# A helical minibinder against an ArsR family regulator

A tryptophan on one of the target's helices was the landmark of this site. Isoleucines and glutamates followed it along the helix, and nearby ran a loop of mixed acidic and hydrophobic residues. The target was an ArsR family transcriptional regulator from the DPANN group, possibly a single domain of it, and the binder had 93 residues. All structures and binding effects described here came from computation, not experiment.

Target sequence: MKSLFLKKQGTTPRNKVLDFLITYQELDYSLKEIAKLSGAGYSTIKILIKKLVKDRWVAPTRKISKIILYKLNVNNPEVKKFIEFYWEVIENEIQGREKVPVKDDFKSSSMKGLAVSAREV

Starting binder: DDDDDDDEERILRERLRRAFSENAIEAILDVLERMHAKMKQLEKLLDDLRKDGNPDPEERIAELLRSLQRDADRLGNWLDRIMNALDRVDNNQ

The two are predicted to dock like this:
């Protein structure tokens, strides 16, 4: 199943990896696991994770049997804001603007001069 | 387990469609799917812990439990909105 983040921002390898790392932010994973679980190619993951580490979006955490594990660097302020954005997009869809009808006593006759809902197209 | 999960998802999806956009429904179901995957990982780690000598499972179990708790907290925060929205649809005359 594709997350709302991926639906709105696109299924680029970078976005697939970020979607995975955000939703599993408490856990660290090897490059092979990140590739498998994010659905991005391993050779792409090697390059991308190296860049994300350089940018301080990802941090190496530990080494198990010579394999380095990585996780999202939630201490980076840019990452904090990005995580907030990731969930706010979902929250906006859930919050109070789901399929609730426009209330008549709320200005429906004067403001509505239109298929106001049609303008959302 | 497998067949029942499909029926339960279908029933939940139908109930949510009365109150929410398709994007919101998919987002809720995506969180539930992630929790399910994390629970499967947890089951495997608990089995590995019982086999003794695995040096990693206890820390990994704690990490998975924190991740699951975060997902549960998100669903819990949404639960009030979900219940209120379903009440509005049921009582919207």
């Amino acid at each position: 199943m594709k997350s709302l983040f991926l639906k709105k921002q696109g299924t680029t390898p970078r976005n697939k990896v970020l979607d995975f790392l955000i939703t599993y932010q408490e856990l660290d994973y090897s490059l092979k696991e990140i590739a498998k679980l994010s659905g991005a190619g391993y050779s792409t993951i090697k390059i991308l994770i190296k860049k994300l580490v350089k940018d301080r979006w990802v941090a190496p955490t530990r080494k198990i049997s010579k394999i380095i594990l990585y996780k999202l660097n939630v201490n980076n302020p840019e990452v904090k804001k990005f995580i907030e954005f990731y969930w706010e997009v979902i929250e906006n869809e859930i919050q109070g603007r789901e399929k609730v009808p426009v209330k008549d006593d709320f200005k429906s006759s004067s403001m509505k001069g239109l298929a106001v809902s049609a303008r959302e197209v | 387990d497998d067949d029942d999960d499909d029926d339960e998802e279908r029933i939940l999806r139908e109930r949510l469609r009365r109150a929410f956009s398709e994007n919101a429904i998919e987002a809720i179901l995506d969180v539930l799917e992630r929790m399910h995957a994390k629970m499967k990982q947890l089951e495997k780690l608990l089995d590995d812990l019982r086999k003794d000598g695995n040096p990693d499972p206890e820390e990994r179990i704690a990490e998975l439990l924190r991740s699951l708790q975060r997902d549960a907290d998100r669903l819990g925060n949404w639960l009030d909105r979900i219940m209120n929205a379903l009440d509005r649809v049921d009582n919207n005359q």

The binder's helices 2 and 3 lay across the target's Trp87 helix and its loop from Tyr24 to Tyr29. Each step made one or two changes to the running best binder, which was replaced only when a variant outranked it.

## Along the target's Trp87 helix and neighbouring loop

The first step changed arginine 17 to tryptophan and alanine 24 to lysine. Against the starting design, predicted binding was judged far worse. The binder's Arg17 had only grazed the target's Lys99, while Ala24 on helix 2 had nestled against the target's Glu93 and Ile94. The variant could not be placed with confidence. A long, charged lysine may not have fitted where a methyl group had, but the two changes were not separated.

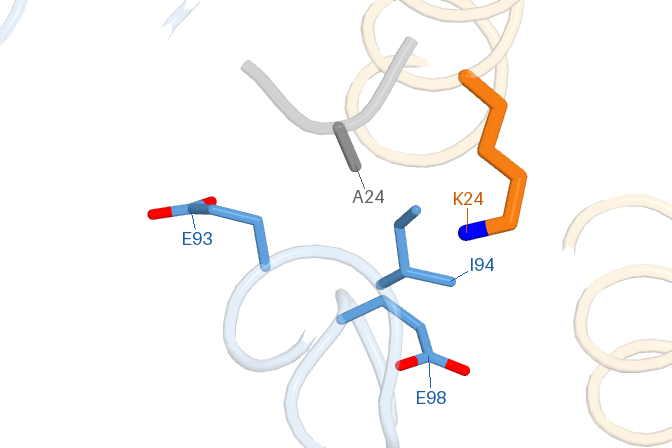
Alanine 24 to lysine, laid onto the earlier pose near the target's Glu93, Ile94 and Glu98, with the old side chain gray, the new one orange and target residues blue. Each close-up shows one of several predicted models, with close polar atoms joined by dashes; only those that persist from model to model count as bonds in the text.

For predicted binding, serine 67 to glycine was inconsequential, and serine was kept. From helix 3 it had hydrogen bonded to the target's Glu26, which glycine scarcely reached. The pose shifted, losing hydrogen bonds to the target's Glu93 and Lys7, while the binder's Lys38 paired with that same Glu26 and its Arg34 and Ala37 met the target's Tyr24. These gains may have offset the losses.

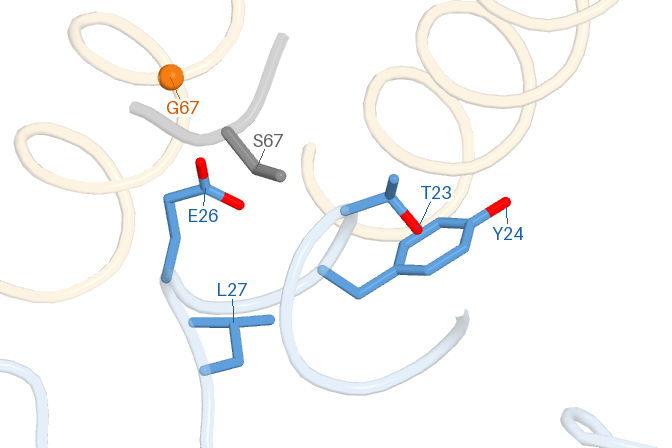
Serine 67 to glycine, with the target's Thr23, Tyr24, Glu26 and Leu27.

Alanine 27 to serine with arginine 74 to tyrosine amounted to a large predicted setback. The binder's Ala27 had rested on the target's Ile90, and Arg74 had lain against the target's Trp87. No reliable pose remained. A hydroxyl beside a hydrophobic residue could have been costly, as could a rigid ring in place of a flexible cation.

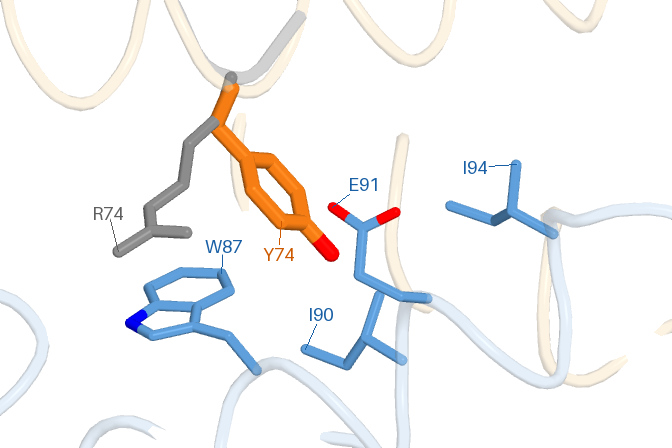
Arginine 74 to tyrosine, laid onto the earlier pose by the target's Trp87, Ile90, Glu91 and Ile94.

The variant with arginine 70 to glutamate was compared next, and its modelled binding was far worse. This helix 3 arginine had leaned on the target's Gln25 and formed a salt bridge with the target's Glu26. Reversing the charge left no trustworthy pose, probably because it turned an attraction into a repulsion.

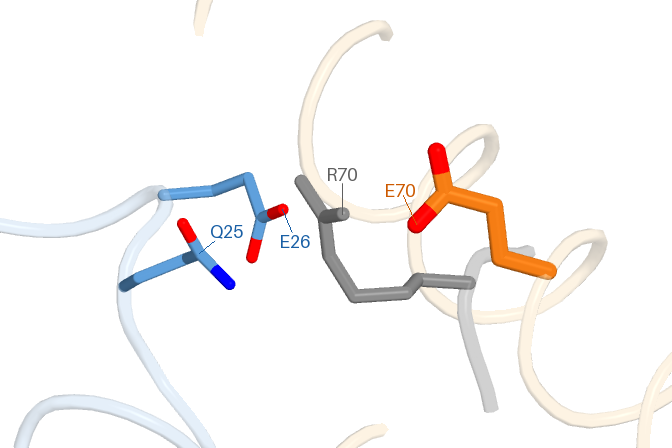
Arginine 70 to glutamate, with the target's Gln25 and Glu26.

Changing aspartate 56 to threonine and arginine 60 to tyrosine was predicted to be harmful. Neither residue at binder position 56 made a lasting contact. Arg60, however, had lain against the target's Leu27 and Tyr29 and held the target's Asp28 by both a salt bridge and a backbone hydrogen bond. Tyrosine kept only the Leu27 contact. Losing the hold on Asp28 was the likelier cause, though it was not tested alone.

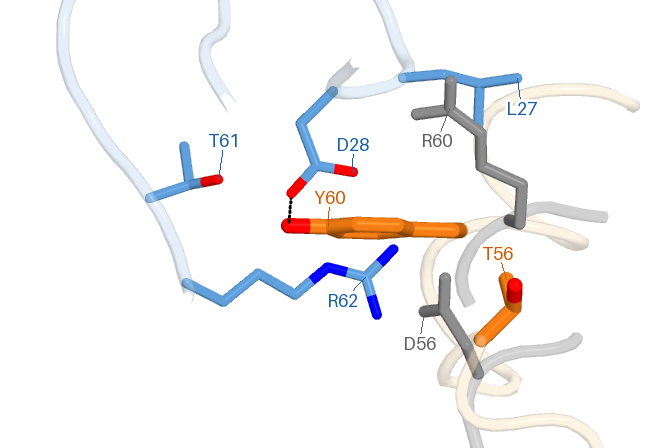
Arginine 60 to tyrosine and aspartate 56 to threonine near the target's Leu27, Asp28 and Arg62, with the old binder laid onto the new pose.

## The Trp87 ring and the edges of the site

The verdict on valine 31 to methionine with glutamate 59 to lysine was a predicted improvement, and the pair entered the running best. Methionine lay against the target's Trp87 as valine had, and its longer, pliable chain may have suited the ring better. Lys59 gave up the glutamate's salt bridge to the target's Arg62. In the shifted pose, the binder's Arg74 paired with the target's Glu91, Arg70 bonded to the backbone of the target's Thr23, and Asn23 bonded to the target's Glu93, although a few packing contacts lapsed. Neither change could be credited alone.

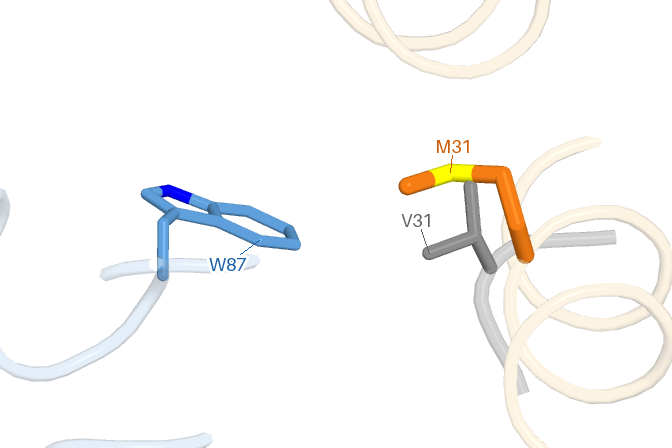
Valine 31 to methionine, with the target's Trp87.

Aspartate 2 to phenylalanine gave binding modelled as equivalent to the running best, and it was not retained. Neither side chain at this end of the binder had a steady contact with the target. Elsewhere the binder's Glu26 met the target's Met1, to no evident effect.

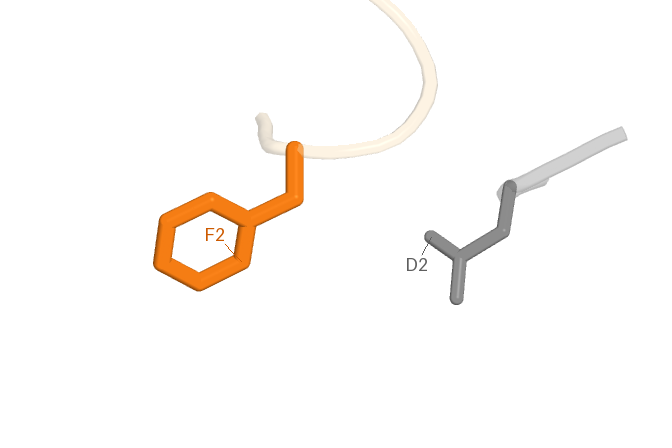
Aspartate 2 to phenylalanine, with the old binder laid onto the new pose and no target residue near enough to draw.

For computed binding, glutamate 26 to valine with leucine 64 to isoleucine was detrimental. The binder's Glu26 had formed a salt bridge with the target's Lys7, whereas valine lay against the target's Met1 and Leu4. Leu64 had rested on the target's Leu27, which isoleucine, branching closer to the backbone, hardly touched. The pose moved, and despite some new contacts, including a salt bridge to the target's Asp19, the bonds to the target's Tyr86 and Glu91 were lost. Either change could have been responsible.

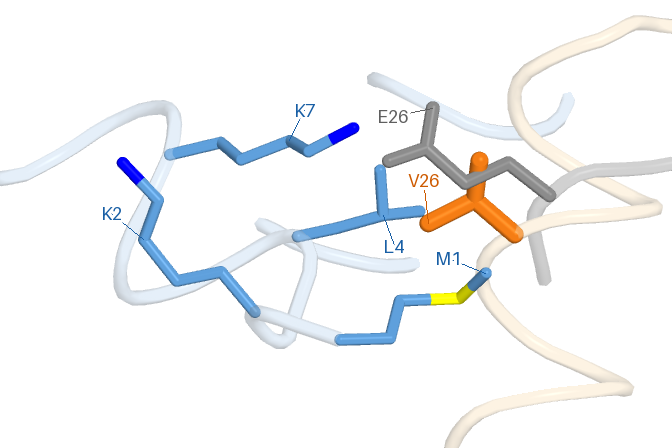
Glutamate 26 to valine, with the target's Met1, Lys2, Leu4 and Lys7.

Arginine 34 to methionine was a setback in the predictions. From helix 2, the arginine had hydrogen bonded to the target's Thr23 and Tyr86. Methionine lay against the target's Thr23 and Tyr24 in a shifted pose but made neither bond, which suggested that the polar tip mattered more than added hydrophobic contact.

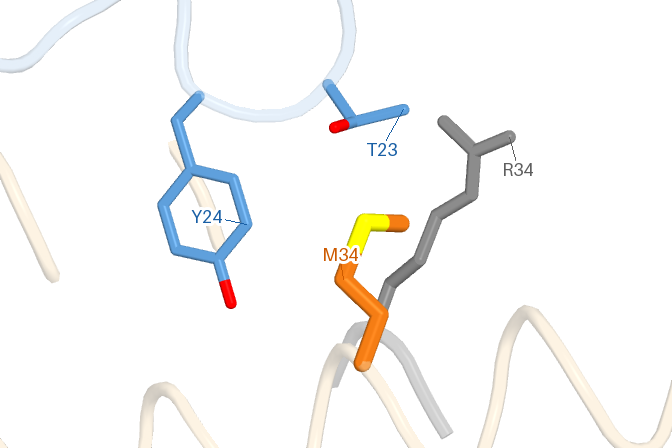
Arginine 34 to methionine beside the target's Thr23 and Tyr24, with the old binder laid onto the new pose.

The variant with phenylalanine 20 to leucine and leucine 64 to tryptophan was judged worse in predicted binding. The binder's Phe20, in a loop, had touched the target's Ile94, and leucine lost that contact. Tryptophan at position 64 only brushed the target's Leu27, and as the pose shifted, the binder's Arg60 and Glu63 also left Leu27. Both replacements for Leu64 thus loosened this patch, although each came with a second change.

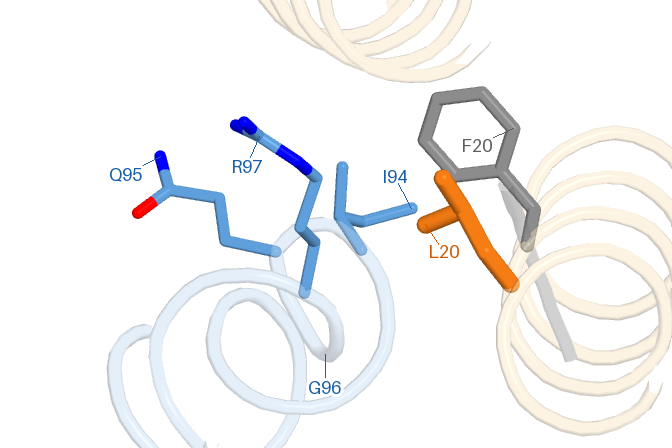
Phenylalanine 20 to leucine, with the target's Ile94, Gln95, Gly96 and Arg97.

## Around the target's N-terminus and the binder's helix 1

Arginine 18 to tryptophan with aspartate 30 to histidine proved very harmful to modelled binding. Tryptophan lost the arginine's contact with the target's Glu98. Histidine kept the aspartate's contact with the target's Ser3 and also reached Met1, but the pose shifted and the binder's Glu63 and Leu64 came off the target's Leu27. Local changes may therefore have disturbed a distant part of the interface.

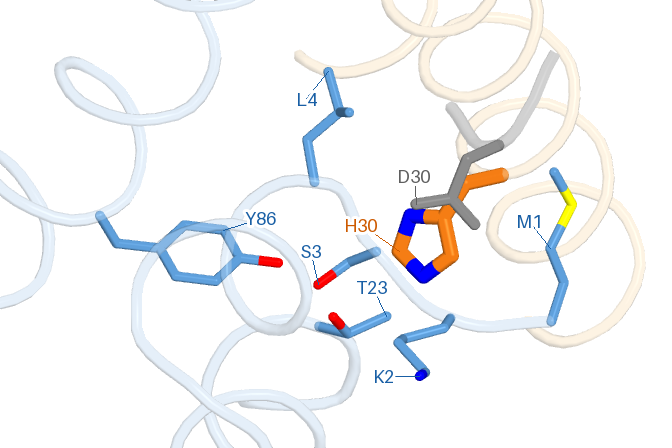
Aspartate 30 to histidine, with the target's Met1, Ser3, Leu4, Thr23 and Tyr86.

The result for glutamate 26 to arginine with alanine 27 to aspartate was a severe predicted setback. The binder's Glu26 had paired with the target's Lys7, and Ala27 had sat just within reach of the target's Leu4, Ile90 and Ile94. No dependable pose emerged. One change would have set a cation beside a lysine and the other an acid among hydrophobic groups, and either was a plausible cause.

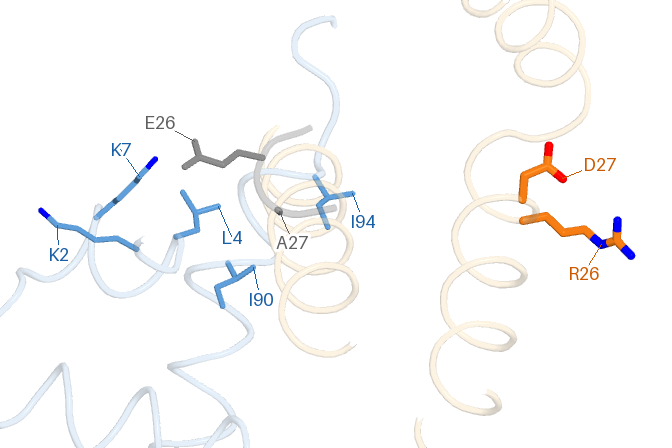
Alanine 27 to aspartate and glutamate 26 to arginine, laid onto the earlier pose near the target's Leu4, Lys7, Ile90 and Ile94.

With aspartate 6 to serine, computed binding was judged about equal to the running best, which stayed as it was. This helix 1 position had no regular contact with the target before or after, so its charge apparently mattered little.

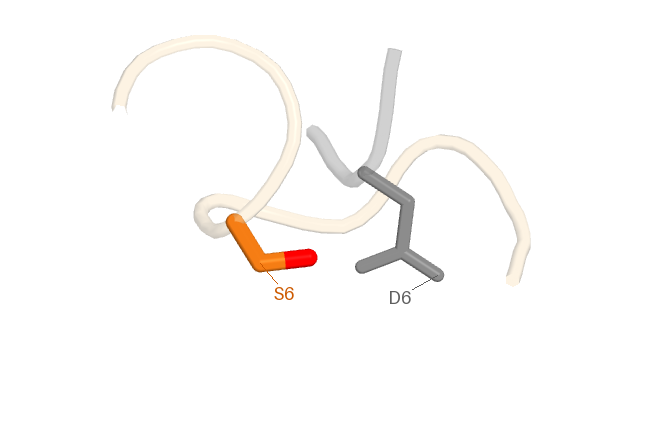
Aspartate 6 to serine, with the old binder laid onto the new pose and no target residue within drawing range.

## Along the binder's helix 3

For predicted binding, arginine 17 to tyrosine with serine 67 to tyrosine was strongly detrimental. The binder's Arg17 had only skimmed the target's Arg97, while Ser67 had bonded to the target's Glu26. The variant had no credible pose. Since glycine had been tolerated at position 67, crowding by the ring was a better guess than loss of the bond. Yet both variants with an aromatic residue at position 17 fared badly, so that position remained suspect too.

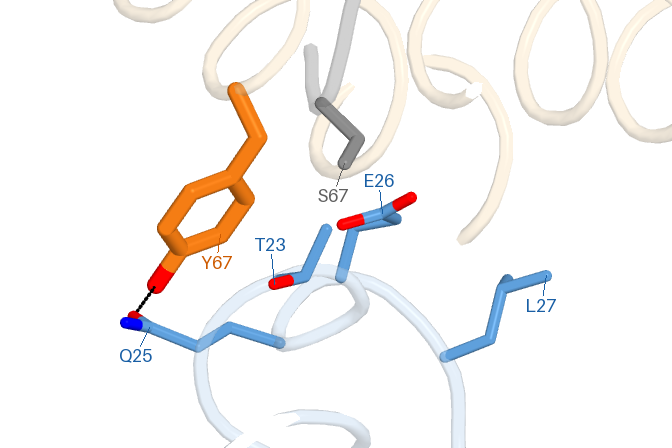
Serine 67 to tyrosine, with the target's Thr23, Gln25, Glu26 and Leu27.

Arginine 70 to lysine came out as a predicted setback. Lysine preserved the salt bridge to the target's Glu26, but in a shifted pose it lost the arginine's contact with the target's Gln25 and its hydrogen bonds to the backbone of Ile22 and Thr23. Taken with the larger loss for glutamate, this suggested that positive charge did part of the work and arginine's broad array of hydrogen bond donors did more.

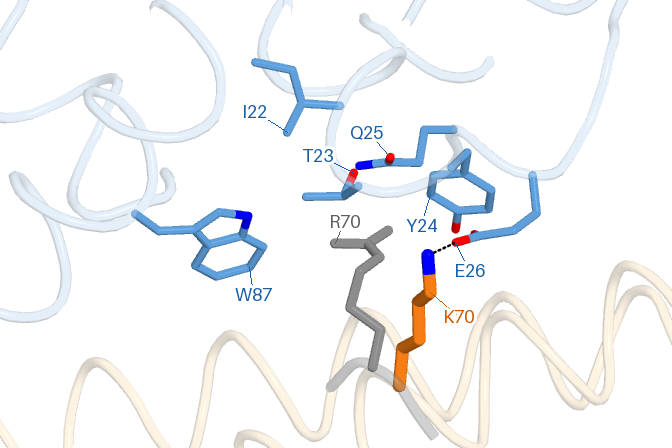
Arginine 70 to lysine, with the target's Ile22, Thr23, Gln25 and Glu26.

The variant with arginine 74 to glutamate was judged far worse in modelled binding. The arginine had both lain against the target's Trp87 and paired with the target's Glu91, and its replacement yielded no convincing pose. A cation suits an aromatic ring beside an acid, and neither this glutamate nor the earlier tyrosine supplied one.

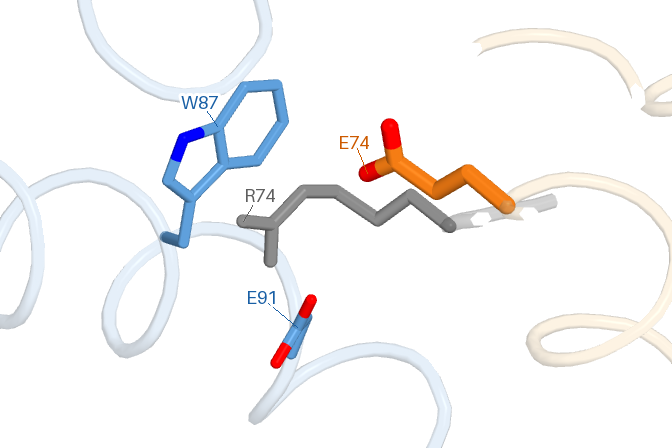
Arginine 74 to glutamate, laid onto the earlier pose by the target's Trp87 and Glu91.

For predicted binding, proline 57 to alanine was highly beneficial, and it joined the running best. Neither residue made a steady contact with the target. The pose shifted, and the binder's Arg34 gained a salt bridge to the target's Asp19 while ceasing to pack against Thr23. The binder's Arg60 left the target's Leu27, and Lys59 approached the like charge of the target's Arg62. These mixed contacts did not explain so large a gain. Alanine may have let the start of helix 3 settle differently.

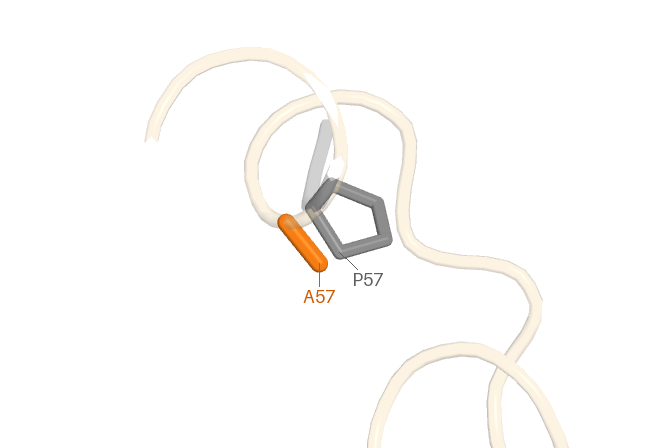
Proline 57 to alanine, with the old binder laid onto the new pose and no target residue close enough to show.

Phenylalanine 20 to histidine with tryptophan 78 to phenylalanine was, in sum, a large predicted setback. The binder's Phe20 no longer had a steady contact, but Trp78 had spanned the target's Trp87, Ile90, Glu91 and Ile94 and hydrogen bonded to Glu91. The variant could not be positioned reliably. Phenylalanine is smaller and lacks the indole NH, making it the likelier cause, though the change was not isolated.

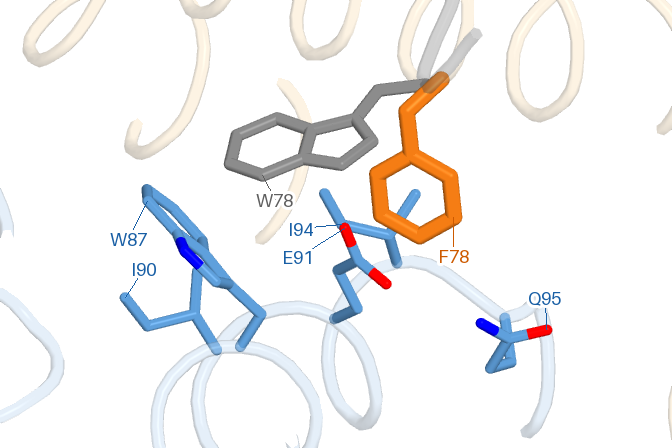
Tryptophan 78 to phenylalanine, laid onto the earlier pose among the target's Trp87, Ile90, Glu91 and Ile94.

## The interface as a whole

The best design carried valine 31 to methionine, glutamate 59 to lysine and proline 57 to alanine. Its binding was predicted to be far better than that of the start, with a confidently modelled interface.

Final binder: DDDDDDDEERILRERLRRAFSENAIEAILDMLERMHAKMKQLEKLLDDLRKDGNPDAEKRIAELLRSLQRDADRLGNWLDRIMNALDRVDNNQ

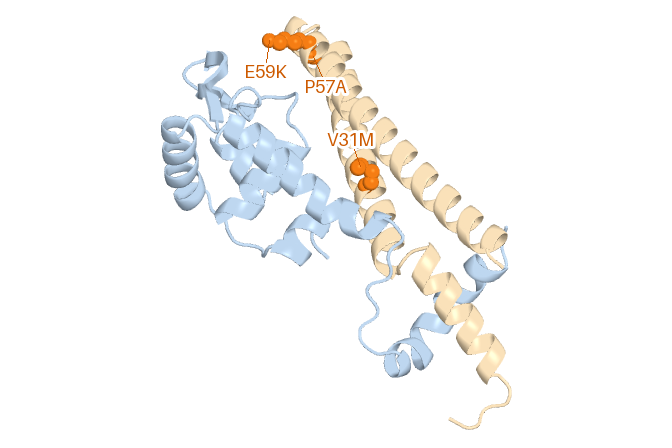
The whole final complex, with the target pale blue, the binder pale orange and the side chains that differ from the start as orange spheres.

The predictions favored a binder that covered the target's Trp87 helix with Trp78 and Met31 and laid Arg74 between the target's Trp87 and Glu91. They favored arginine at binder positions 34 and 70, where it could bond to several groups at once: the target's Asp19, Thr23 and Tyr86 for the first, and the target's Glu26 and nearby backbone for the second. Alanine was preferred to proline at position 57, away from direct contact.

On the less certain evidence of paired changes, they also favored keeping the binder's Arg60 against the target's Asp28, Leu64 on the target's Leu27, an acid at position 26 facing the target's Lys7, and alanines at 24 and 27 by the target's isoleucines. Position 67 appeared to suit a small residue, while changes at 2 and 6 made little difference.

The clearest things to avoid were acids at binder positions 70 and 74, which faced the target's glutamates, and replacements that stripped Arg34 or Arg70 of hydrogen bonds. Bulky or polar side chains in place of the two interface alanines also appeared only in variants predicted to bind far worse.